# Reading a nanobody interface with FAM136A

The starting design is a 126-residue nanobody that lies across a helical surface of the protein FAM136A from Pentapetalae, possibly a single domain of it.

Target sequence: MDAIAAAEERIVSERLRQKLNEVNTAAQTQFAGIQDHVAFTLQQAYYRCAYECFDRRRNQEEIGRCVEHCSVPVHNAQNLFQNEMAKFQERLNRSLMVCQDKFESAKLQKNKSNATMELESCVDQSVHDSINVLPHLVDKLKASLGFNN

Starting nanobody: QVQLVESGGGLVQAGGSLRLSCAVSGRIPRSYFVGWFRQAPGKEREFVATIWWGFGAPLYADSVKGRFTISRDTAKNMVFLQMNSLKIEDTALYYCAVSKVLPVMYETAARTVDYWGQGTQVTVSS

The predicted pose of the binder on its target:
């Protein structure tokens, strides 16, 4: 393996790693409030609701159904979050696949230096577009969870 | 069909190093991610590191960044995890994993995994 080509691959890989990590960091930042709401607020409400299910006027089957009902808001919030995140990840992955296809095509045209630069630009644009969607996904989730009343 | 075989686990003192290997059978599309998850007793599987197969770009969980290095050998169809400065909390069953999509939210990344290995035990003692 050519030592110069290997060094170039390491530099490009590090730049791509940084761009891809930007999406993860942005997602963690943007969804932090929703994650806190589910983990603390909705979970606290679930335990309060379940505590009140234990009433001497109820038999064990009625208590079980009561507790099960109390968990619905937490489960719904978790499902909504997971579904939106899965869609986000799939859209990003499709965008990155396009970048890879363009890179492989450009390599066949014997311009490796230009192909690498175009790859980095394509990935950067995909990351930028994905990060720009995050506030809108947060707003959608907040509306679905009733944050905006 | 993809099959994953891990090796390199073992017992090591805190501060020590281990190198895990994962042999992947079958062709790995260049758009896939191949990486590592771990599971401590009584806990869920958590993301450790992944590498974008075609470009070789690695991603790391914050808890291992700077200590662990993921790499791959596309000619041998292998992925490696070099674990340095090991801590007691690194004790876990380590799984090789292949995913079609980028793991963005590390807390839910296990749900995006398409293929799992059987796991190799890493035990870090004081």
């Amino acid at each position: 393996m050519d030592a110069i080509a290997a060094a170039e691959e390491r530099i490009v890989s590090e730049r791509l790693r940084q761009k891809l990590n930007e999406v993860n960091t942005a997602a963690q930042t943007q969804f932090a409030g929703i994650q806190d709401h589910v983990a603390f607020t909705l979970q606290q409400a679930y335990y309060r609701c379940a505590y009140e299910c234990f009433d001497r006027r109820r038999n064990q089957e009625e208590i079980g159904r009561c507790v099960e009902h109390c968990s619905v808001p937490v489960h719904n919030a978790q499902n909504l979050f997971q579904n939106e995140m899965a869609k986000f990840q799939e859209r990003l992955n499709r965008s990155l696949m396009v970048c890879q296809d363009k890179f492989e095509s450009a390599k066949l045209q014997k311009n490796k230096s230009n192909a690498t630069m175009e790859l980095e630009s394509c990935v950067d644009q995909s990351v930028h577009d994905s990060i720009n969607v995050l506030p809108h996904l947060v707003d959608k989730l907040k509306a679905s969870l009733g944050f905006n009343n | 069909q993809v099959q994953l075989v891990e090796s390199g686990g073992g017992l090591v003192q805190a501060g020590g190093s281990l190198r895990l290997s994962c042999a992947v059978s079958g062709r790995i599309p260049r758009s896939y991610f191949v990486g590592w998850f771990r599971q401590a007793p009584g806990k869920e599987r958590e993301f450790v590191a992944t590498i974008w197969w075609g470009f070789g770009a690695p991603l790391y969980a914050d808890s291992v960044k700077g200590r662990f290095t993921i790499s791959r050998d596309t000619a041998k169809n292998m992925v490696f995890l070099q674990m340095n400065s090991l801590k007691i909390e690194d004790t876990a069953l380590y799984y090789c994993a292949v995913s079609k999509v980028l793991p963005v939210m590390y807390e839910t990344a296990a749900r995006t995994v398409d293929y799992w290995g059987q796991g190799t035990q890493v035990t870090v003692s004081s």

Numbering runs sequentially along each chain and follows no antibody scheme. Every structure and binding outcome here comes from computation, not experiment.

In the binder's CDR1, Arg30 forms a salt bridge with target Glu104. In CDR2, Trp52, Phe55, Ala57, Pro58 and Leu59 cover a patch that includes target Leu16, Arg17, Leu20 and Phe103. CDR3 reaches toward target Asn24, Met85, Gln89 and Asn93. Each step makes one substitution in the baseline, the best design so far.

## Step 1: A57H

Q: Rank A57H, in CDR2, against the baseline: which is predicted to bind more strongly?

A: The baseline, by far. Binder Ala57 rests against target Leu16 and Arg17, whereas histidine leaves the complex without a reliable pose. The ring may be too big for this space.

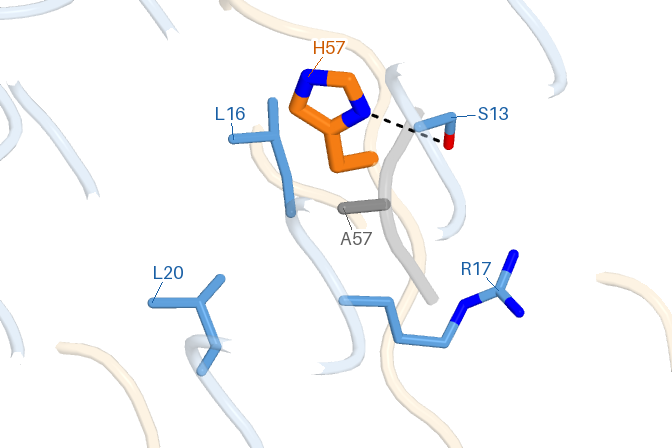
A57H near target Ser13, Leu16, Arg17 and Leu20, with the old side chain gray, the new one orange and target residues blue. Throughout, dashed lines are the polar contacts of just the one model drawn; a bond that most other predictions lack is treated as absent in the text.

## Step 2: G54L

Q: Is G54L, in CDR2, predicted to be stronger, weaker or unchanged?

A: Weaker. Binder Gly54 only grazes target Gln100. Leucine packs against it, and binder Phe55 adds target Glu9 and Val12. These gains do not explain the loss; perhaps the loop needs glycine's backbone freedom.

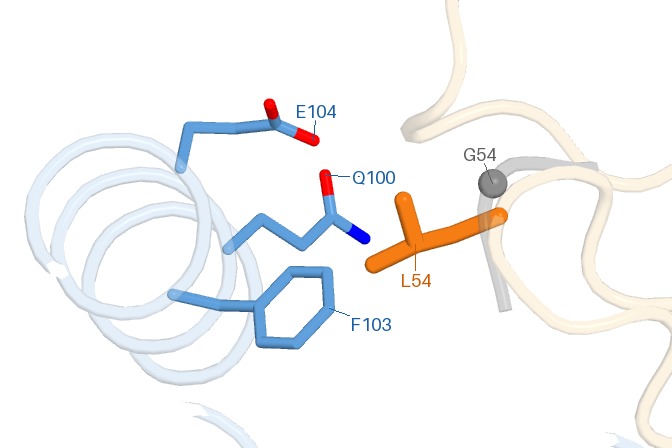
G54L near target Gln100, Phe103 and Glu104.

## Step 3: R111Y

Q: Will R111Y, in CDR3, strengthen predicted binding?

A: No, it weakens it greatly. Binder Arg111 lies against target Gln82, but tyrosine finds no lasting partner and the nanobody shifts. A large, rigid phenol seems a poor fit at this polar edge.

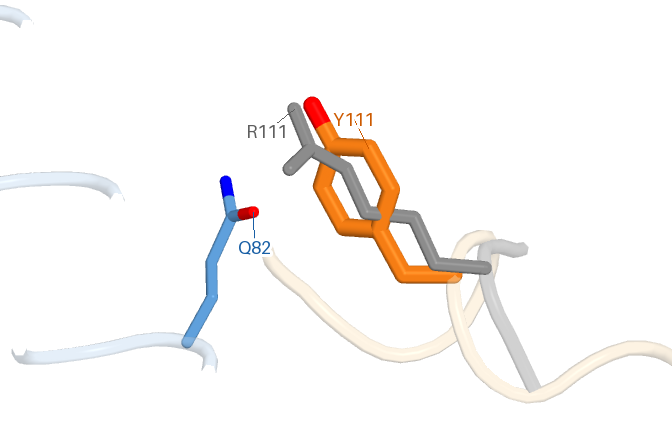
R111Y beside target Gln82.

## Step 4: L59I

Q: Suppose someone claims that L59I, in CDR2, makes a better binder. Do the predictions agree?

A: They disagree; it binds worse. Binder Leu59 packs against target Leu20 and Asn21, while isoleucine just brushes Leu20. Branching closer to the backbone probably puts the same bulk in the wrong place.

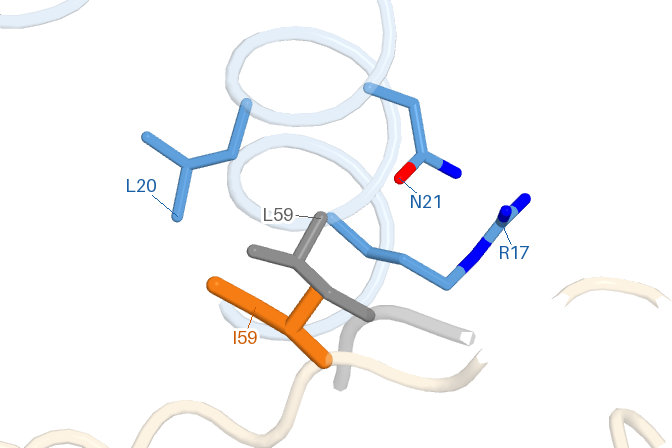
L59I near target Arg17, Leu20 and Asn21.

## Step 5: V104Y

Q: Which ranks higher in predicted binding, the CDR3 variant V104Y or the baseline?

A: The baseline, by a wide margin. Binder Val104 nestles among target Val23, Met85, Phe88 and Gln89. With tyrosine, no dependable arrangement emerges, suggesting that this largely nonpolar pocket cannot take the ring.

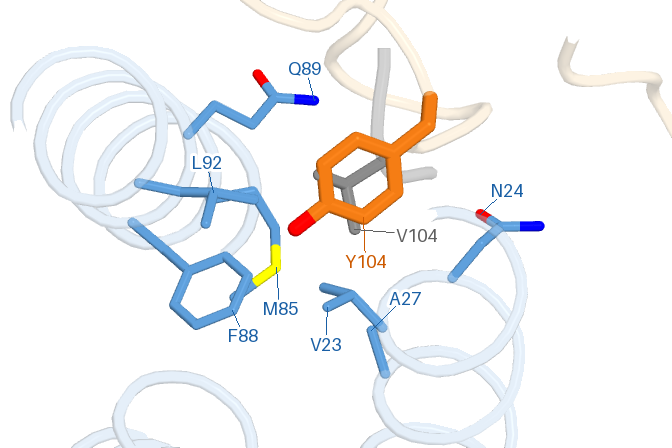
V104Y among target Val23, Met85, Phe88 and Gln89.

## Step 6: F55W

Q: Sort F55W, in CDR2, by predicted binding: stronger, weaker or no change?

A: Weaker. Binder Phe55 packs against target Leu16, Gln100, Phe103 and Leu119. Tryptophan keeps the hydrophobic partners, adds Val12 and trades packing on Gln100 for a hydrogen bond. The contacts alone do not account for the decline.

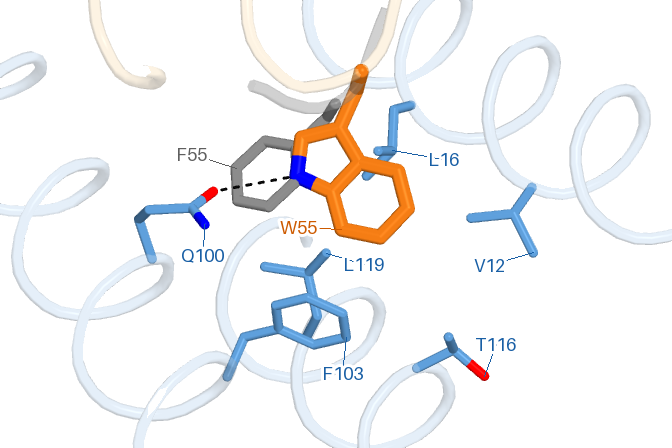
F55W among target Val12, Leu16, Gln100, Phe103 and Leu119.

## Step 7: V104N

Q: Is V104N expected to engage the target more strongly?

A: No, far less strongly. The binder loses a credible pose, and with it Val104's fit against target Val23, Met85, Phe88 and Gln89. Asparagine is near valine in size, so burying a polar amide is the likely cost.

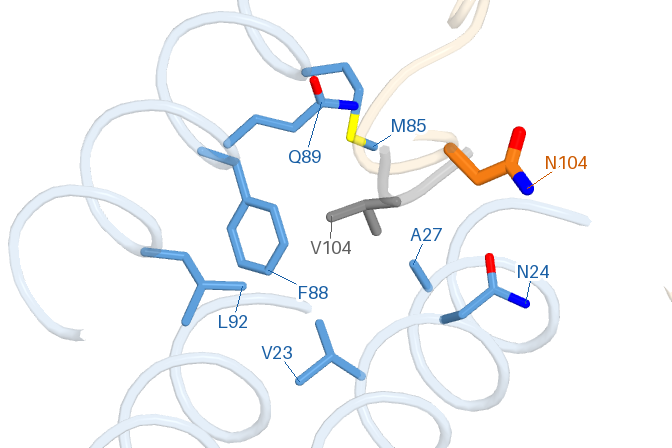
V104N laid onto the baseline's pose, among target Val23, Met85, Phe88 and Gln89.

## Step 8: L102V

Q: The claim is that L102V, in CDR3, improves predicted binding. Agree or disagree?

A: Agree. Binder Leu102 only skims target Leu20, Gln89, Leu92 and Asn93. Valine packs against Leu92, Asn93 and Leu96, and backbone hydrogen bonds form with Gln89 and Asn93. The shorter side chain may let the loop settle closer. L102V joins the baseline.

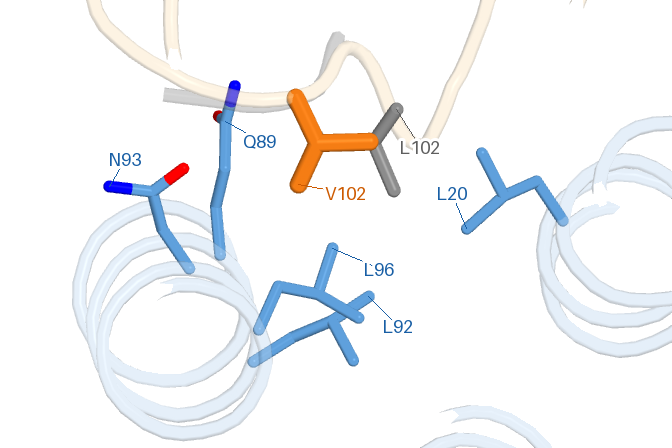
L102V near target Gln89, Leu92, Asn93 and Leu96.

## Step 9: P58S

Q: Rank P58S, in CDR2, against the baseline: which is the stronger predicted binder?

A: The baseline. Binder Pro58 leans on target Arg17, which serine hardly reaches. Binder Val101 gains target Glu90, but Val102 loses its backbone hydrogen bond to target Asn93. Proline's ring may both supply packing and brace the loop.

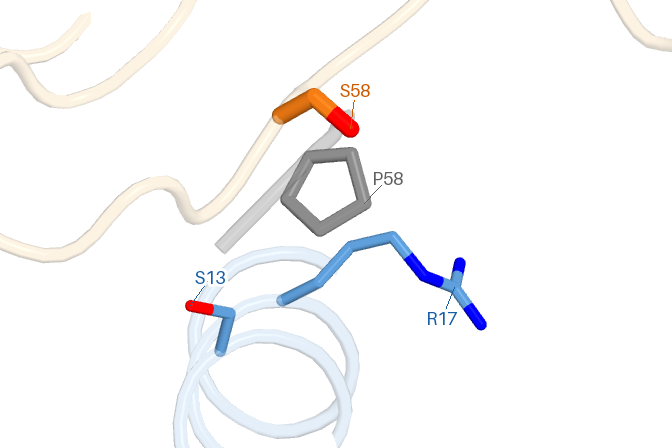
P58S near target Ser13 and Arg17.

## Step 10: P58I

Q: Where does P58I fall in the predictions: stronger, weaker or unchanged?

A: Much weaker. Isoleucine gives up proline's contact with target Arg17 and only grazes Ser13, while binder Val102 loses its hold on target Asn93. With polar and hydrophobic replacements both losing, proline's shape seems to be what counts.

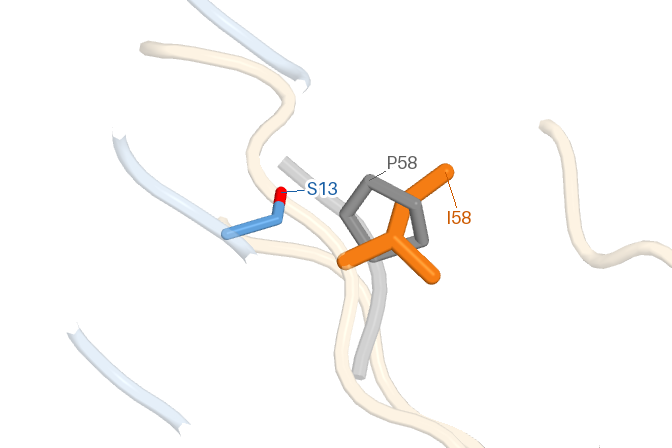
P58I near target Ser13, with the old binder laid onto the new pose.

## Step 11: Y106F

Q: Will Y106F, in CDR3, tighten the modelled binding?

A: No, it loosens it greatly. Phenylalanine keeps binder Tyr106's packing on target Asn24 but lacks its hydrogen bond to Asn21. Binder Val104 gains a backbone hydrogen bond to target Gln89, while Val102 lets go of Asn93. The hydroxyl appears to suit this polar surface.

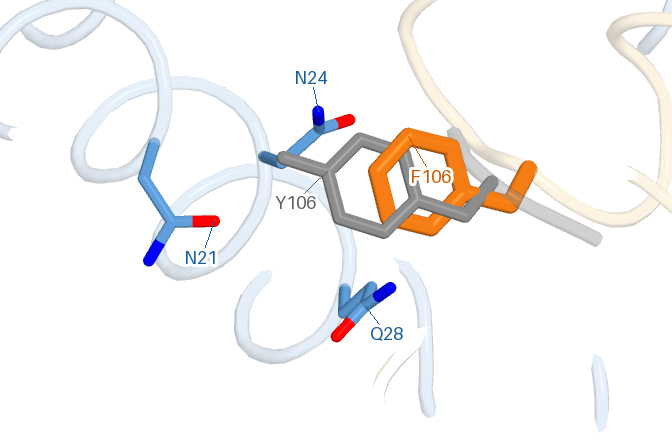
Y106F near target Asn21, Asn24 and Gln28.

## Step 12: R30E

Q: Does the claim that R30E, in CDR1, binds better hold up in the predictions?

A: No, it binds worse. Binder Arg30's salt bridge with target Glu104 gives way to neighboring negative charges, which probably repel. Glu30 hydrogen-bonds to target Gln100 and binder Met105 picks up target Phe31, but Val102 again loses Asn93.

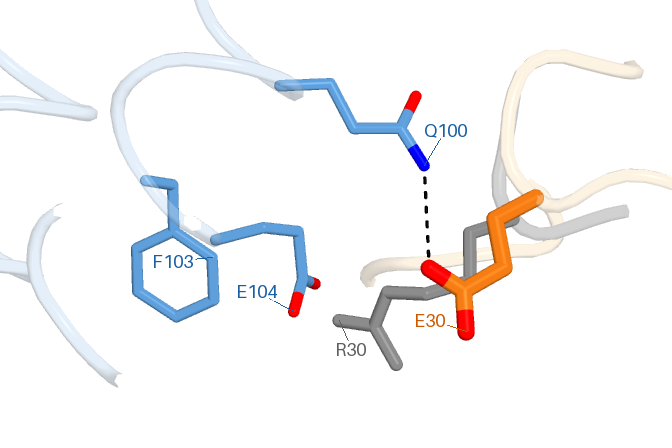
R30E near target Gln100, Phe103 and Glu104.

## Step 13: V104P

Q: Between V104P and the baseline, which is expected to bind more strongly?

A: The baseline, by a long way. Binder Val104 here contacts target Val23, Phe88 and Gln89; with proline, the placement becomes uncertain. Proline is small and nonpolar too, but may distort the backbone.

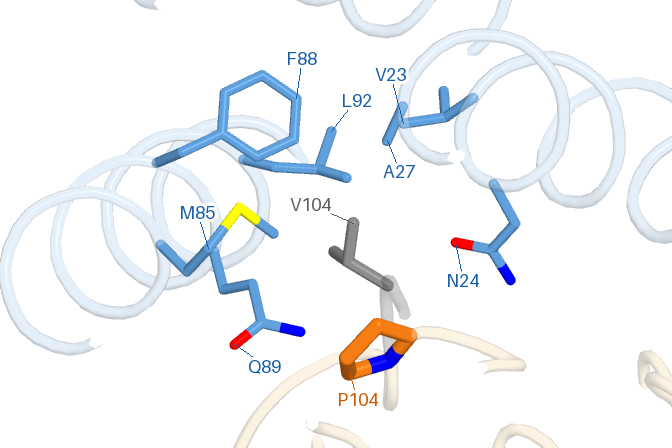
V104P among target Val23, Phe88 and Gln89.

## Step 14: M105V

Q: Sort M105V, in CDR3: is predicted binding stronger, weaker or the same?

A: Far weaker. Binder Met105 spans target Ala27, Gln28 and Met85, but valine retains only Met85. Binder Trp52 also loses target Leu96. Valine seems too short for this site.

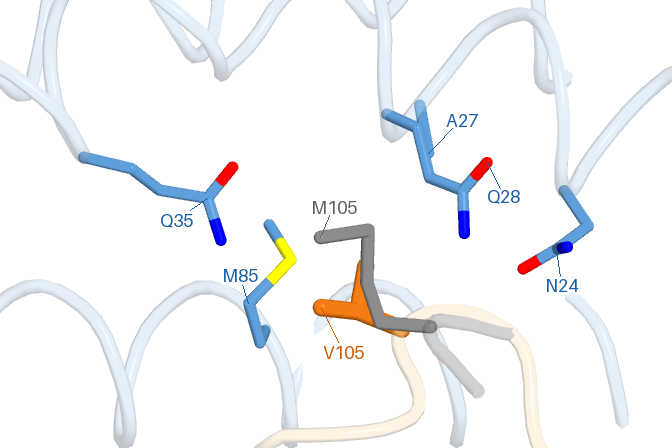
M105V near target Ala27, Gln28 and Met85.

## Step 15: P103Y

Q: Is P103Y, in CDR3, predicted to grip the target more firmly?

A: No, much less firmly. Proline and tyrosine both just graze target Gln89, and binder Val104 even gains a backbone hydrogen bond to it. Contacts leave the drop unexplained, though proline may hold the loop in shape.

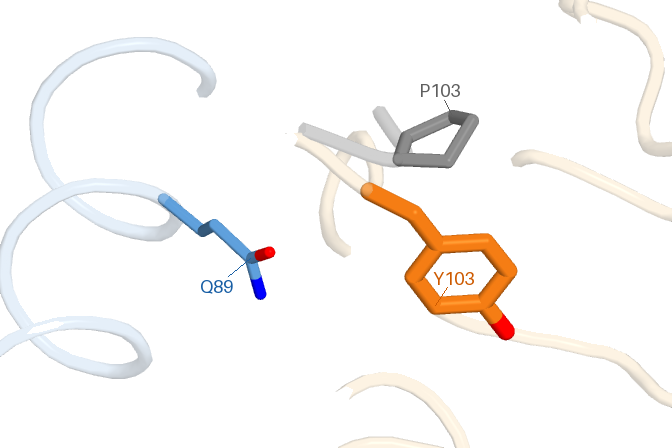
P103Y beside target Gln89.

## Step 16: M105Y

Q: Agree or disagree: M105Y is a better predicted binder than the baseline?

A: Agree. Tyrosine keeps methionine's contacts with target Ala27, Gln28 and Met85, reaches Phe81, and forms a hydrogen bond to Gln35 and a backbone one to Gln89. Binder Val104 adds target Leu92 and its own backbone bond to Gln89, and Val101 adds Glu90, although Val104 loses Phe88 and Trp52 loses Val123. A long ring with a polar tip seems to suit this mixed surface. M105Y is carried forward.

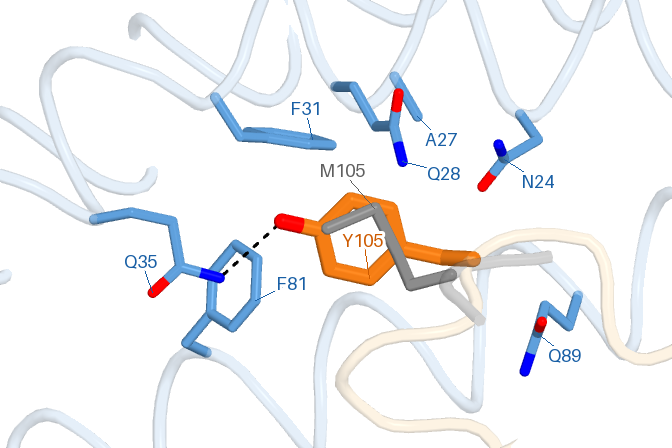
M105Y near target Ala27, Gln28, Gln35, Phe81 and Gln89.

## Step 17: Y106G

Q: Rank Y106G against the baseline: which does the model favor?

A: The baseline, by far. Binder Tyr106 now packs against target Asn24 and makes a backbone hydrogen bond with it. Glycine yields no trustworthy pose, perhaps because it removes the packing and slackens the loop.

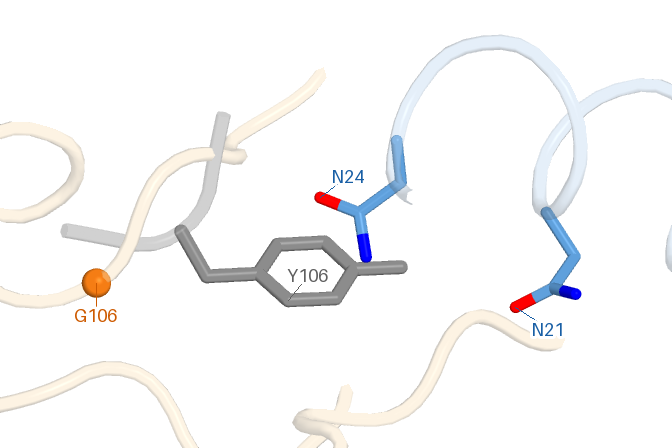
Y106G near target Asn21 and Asn24.

## Step 18: R111H

Q: Is R111H stronger, weaker or unchanged in predicted binding?

A: About unchanged. Binder Arg111 now hydrogen-bonds to target Gln82 and Asn83. Histidine keeps the bond and packing with Gln82 only. Elsewhere, binder Leu59 and Tyr106 gain target Asn21, and Val104 forms a backbone-to-backbone bond with Asn24. This smaller polar ring seems tolerable, but the baseline keeps arginine.

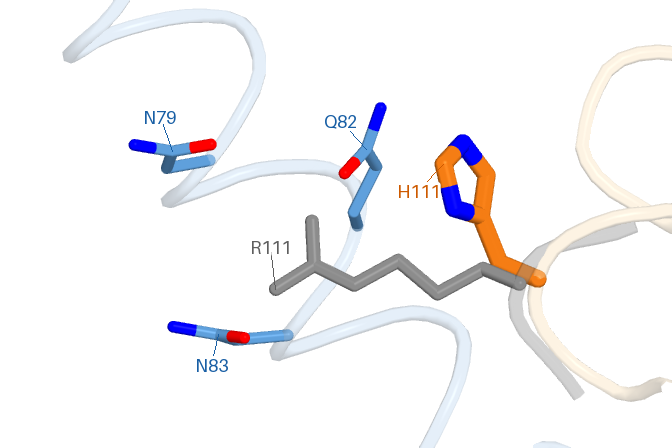
R111H near target Asn79, Gln82 and Asn83.

## The final design: L102V+M105Y

The best design carries L102V+M105Y. It is predicted to bind far better than the start, with a confidently modelled interface.

Final sequence: QVQLVESGGGLVQAGGSLRLSCAVSGRIPRSYFVGWFRQAPGKEREFVATIWWGFGAPLYADSVKGRFTISRDTAKNMVFLQMNSLKIEDTALYYCAVSKVVPVYYETAARTVDYWGQGTQVTVSS

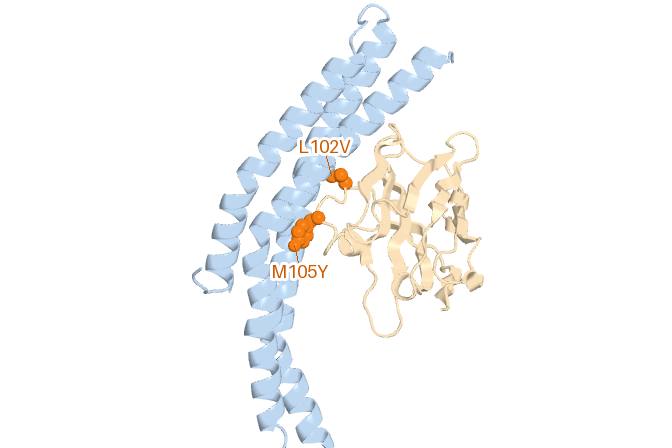
The final complex, with the target pale blue, the binder pale orange and the side chains of L102V+M105Y as orange spheres.

## What this target wants

In CDR3, the predictions favor compact valines at binder positions 102 and 104, against target Leu92, Leu96 and Val23, with backbone hydrogen bonds to target Asn93 and Gln89. They favor tyrosine at 105, reaching target Phe81 and Gln35, and at 106, over Asn24. Position 111 accepts arginine or histidine beside target Gln82.

In CDR2, binder Trp52, Phe55 and Leu59 cover the hydrophobic patch around target Leu16 and Leu20, with small residues preferred at 54 and 57. In CDR1, a positive charge at 30 complements target Glu104.

The predictions argue against replacing Pro58 or Pro103, putting a bulky, polar or backbone-constraining residue at 104, shortening 105 or 106, or placing an acid at 30 or tyrosine at 111. Extra contacts alone are a poor guide, since G54L and F55W both add some yet weaken predicted binding.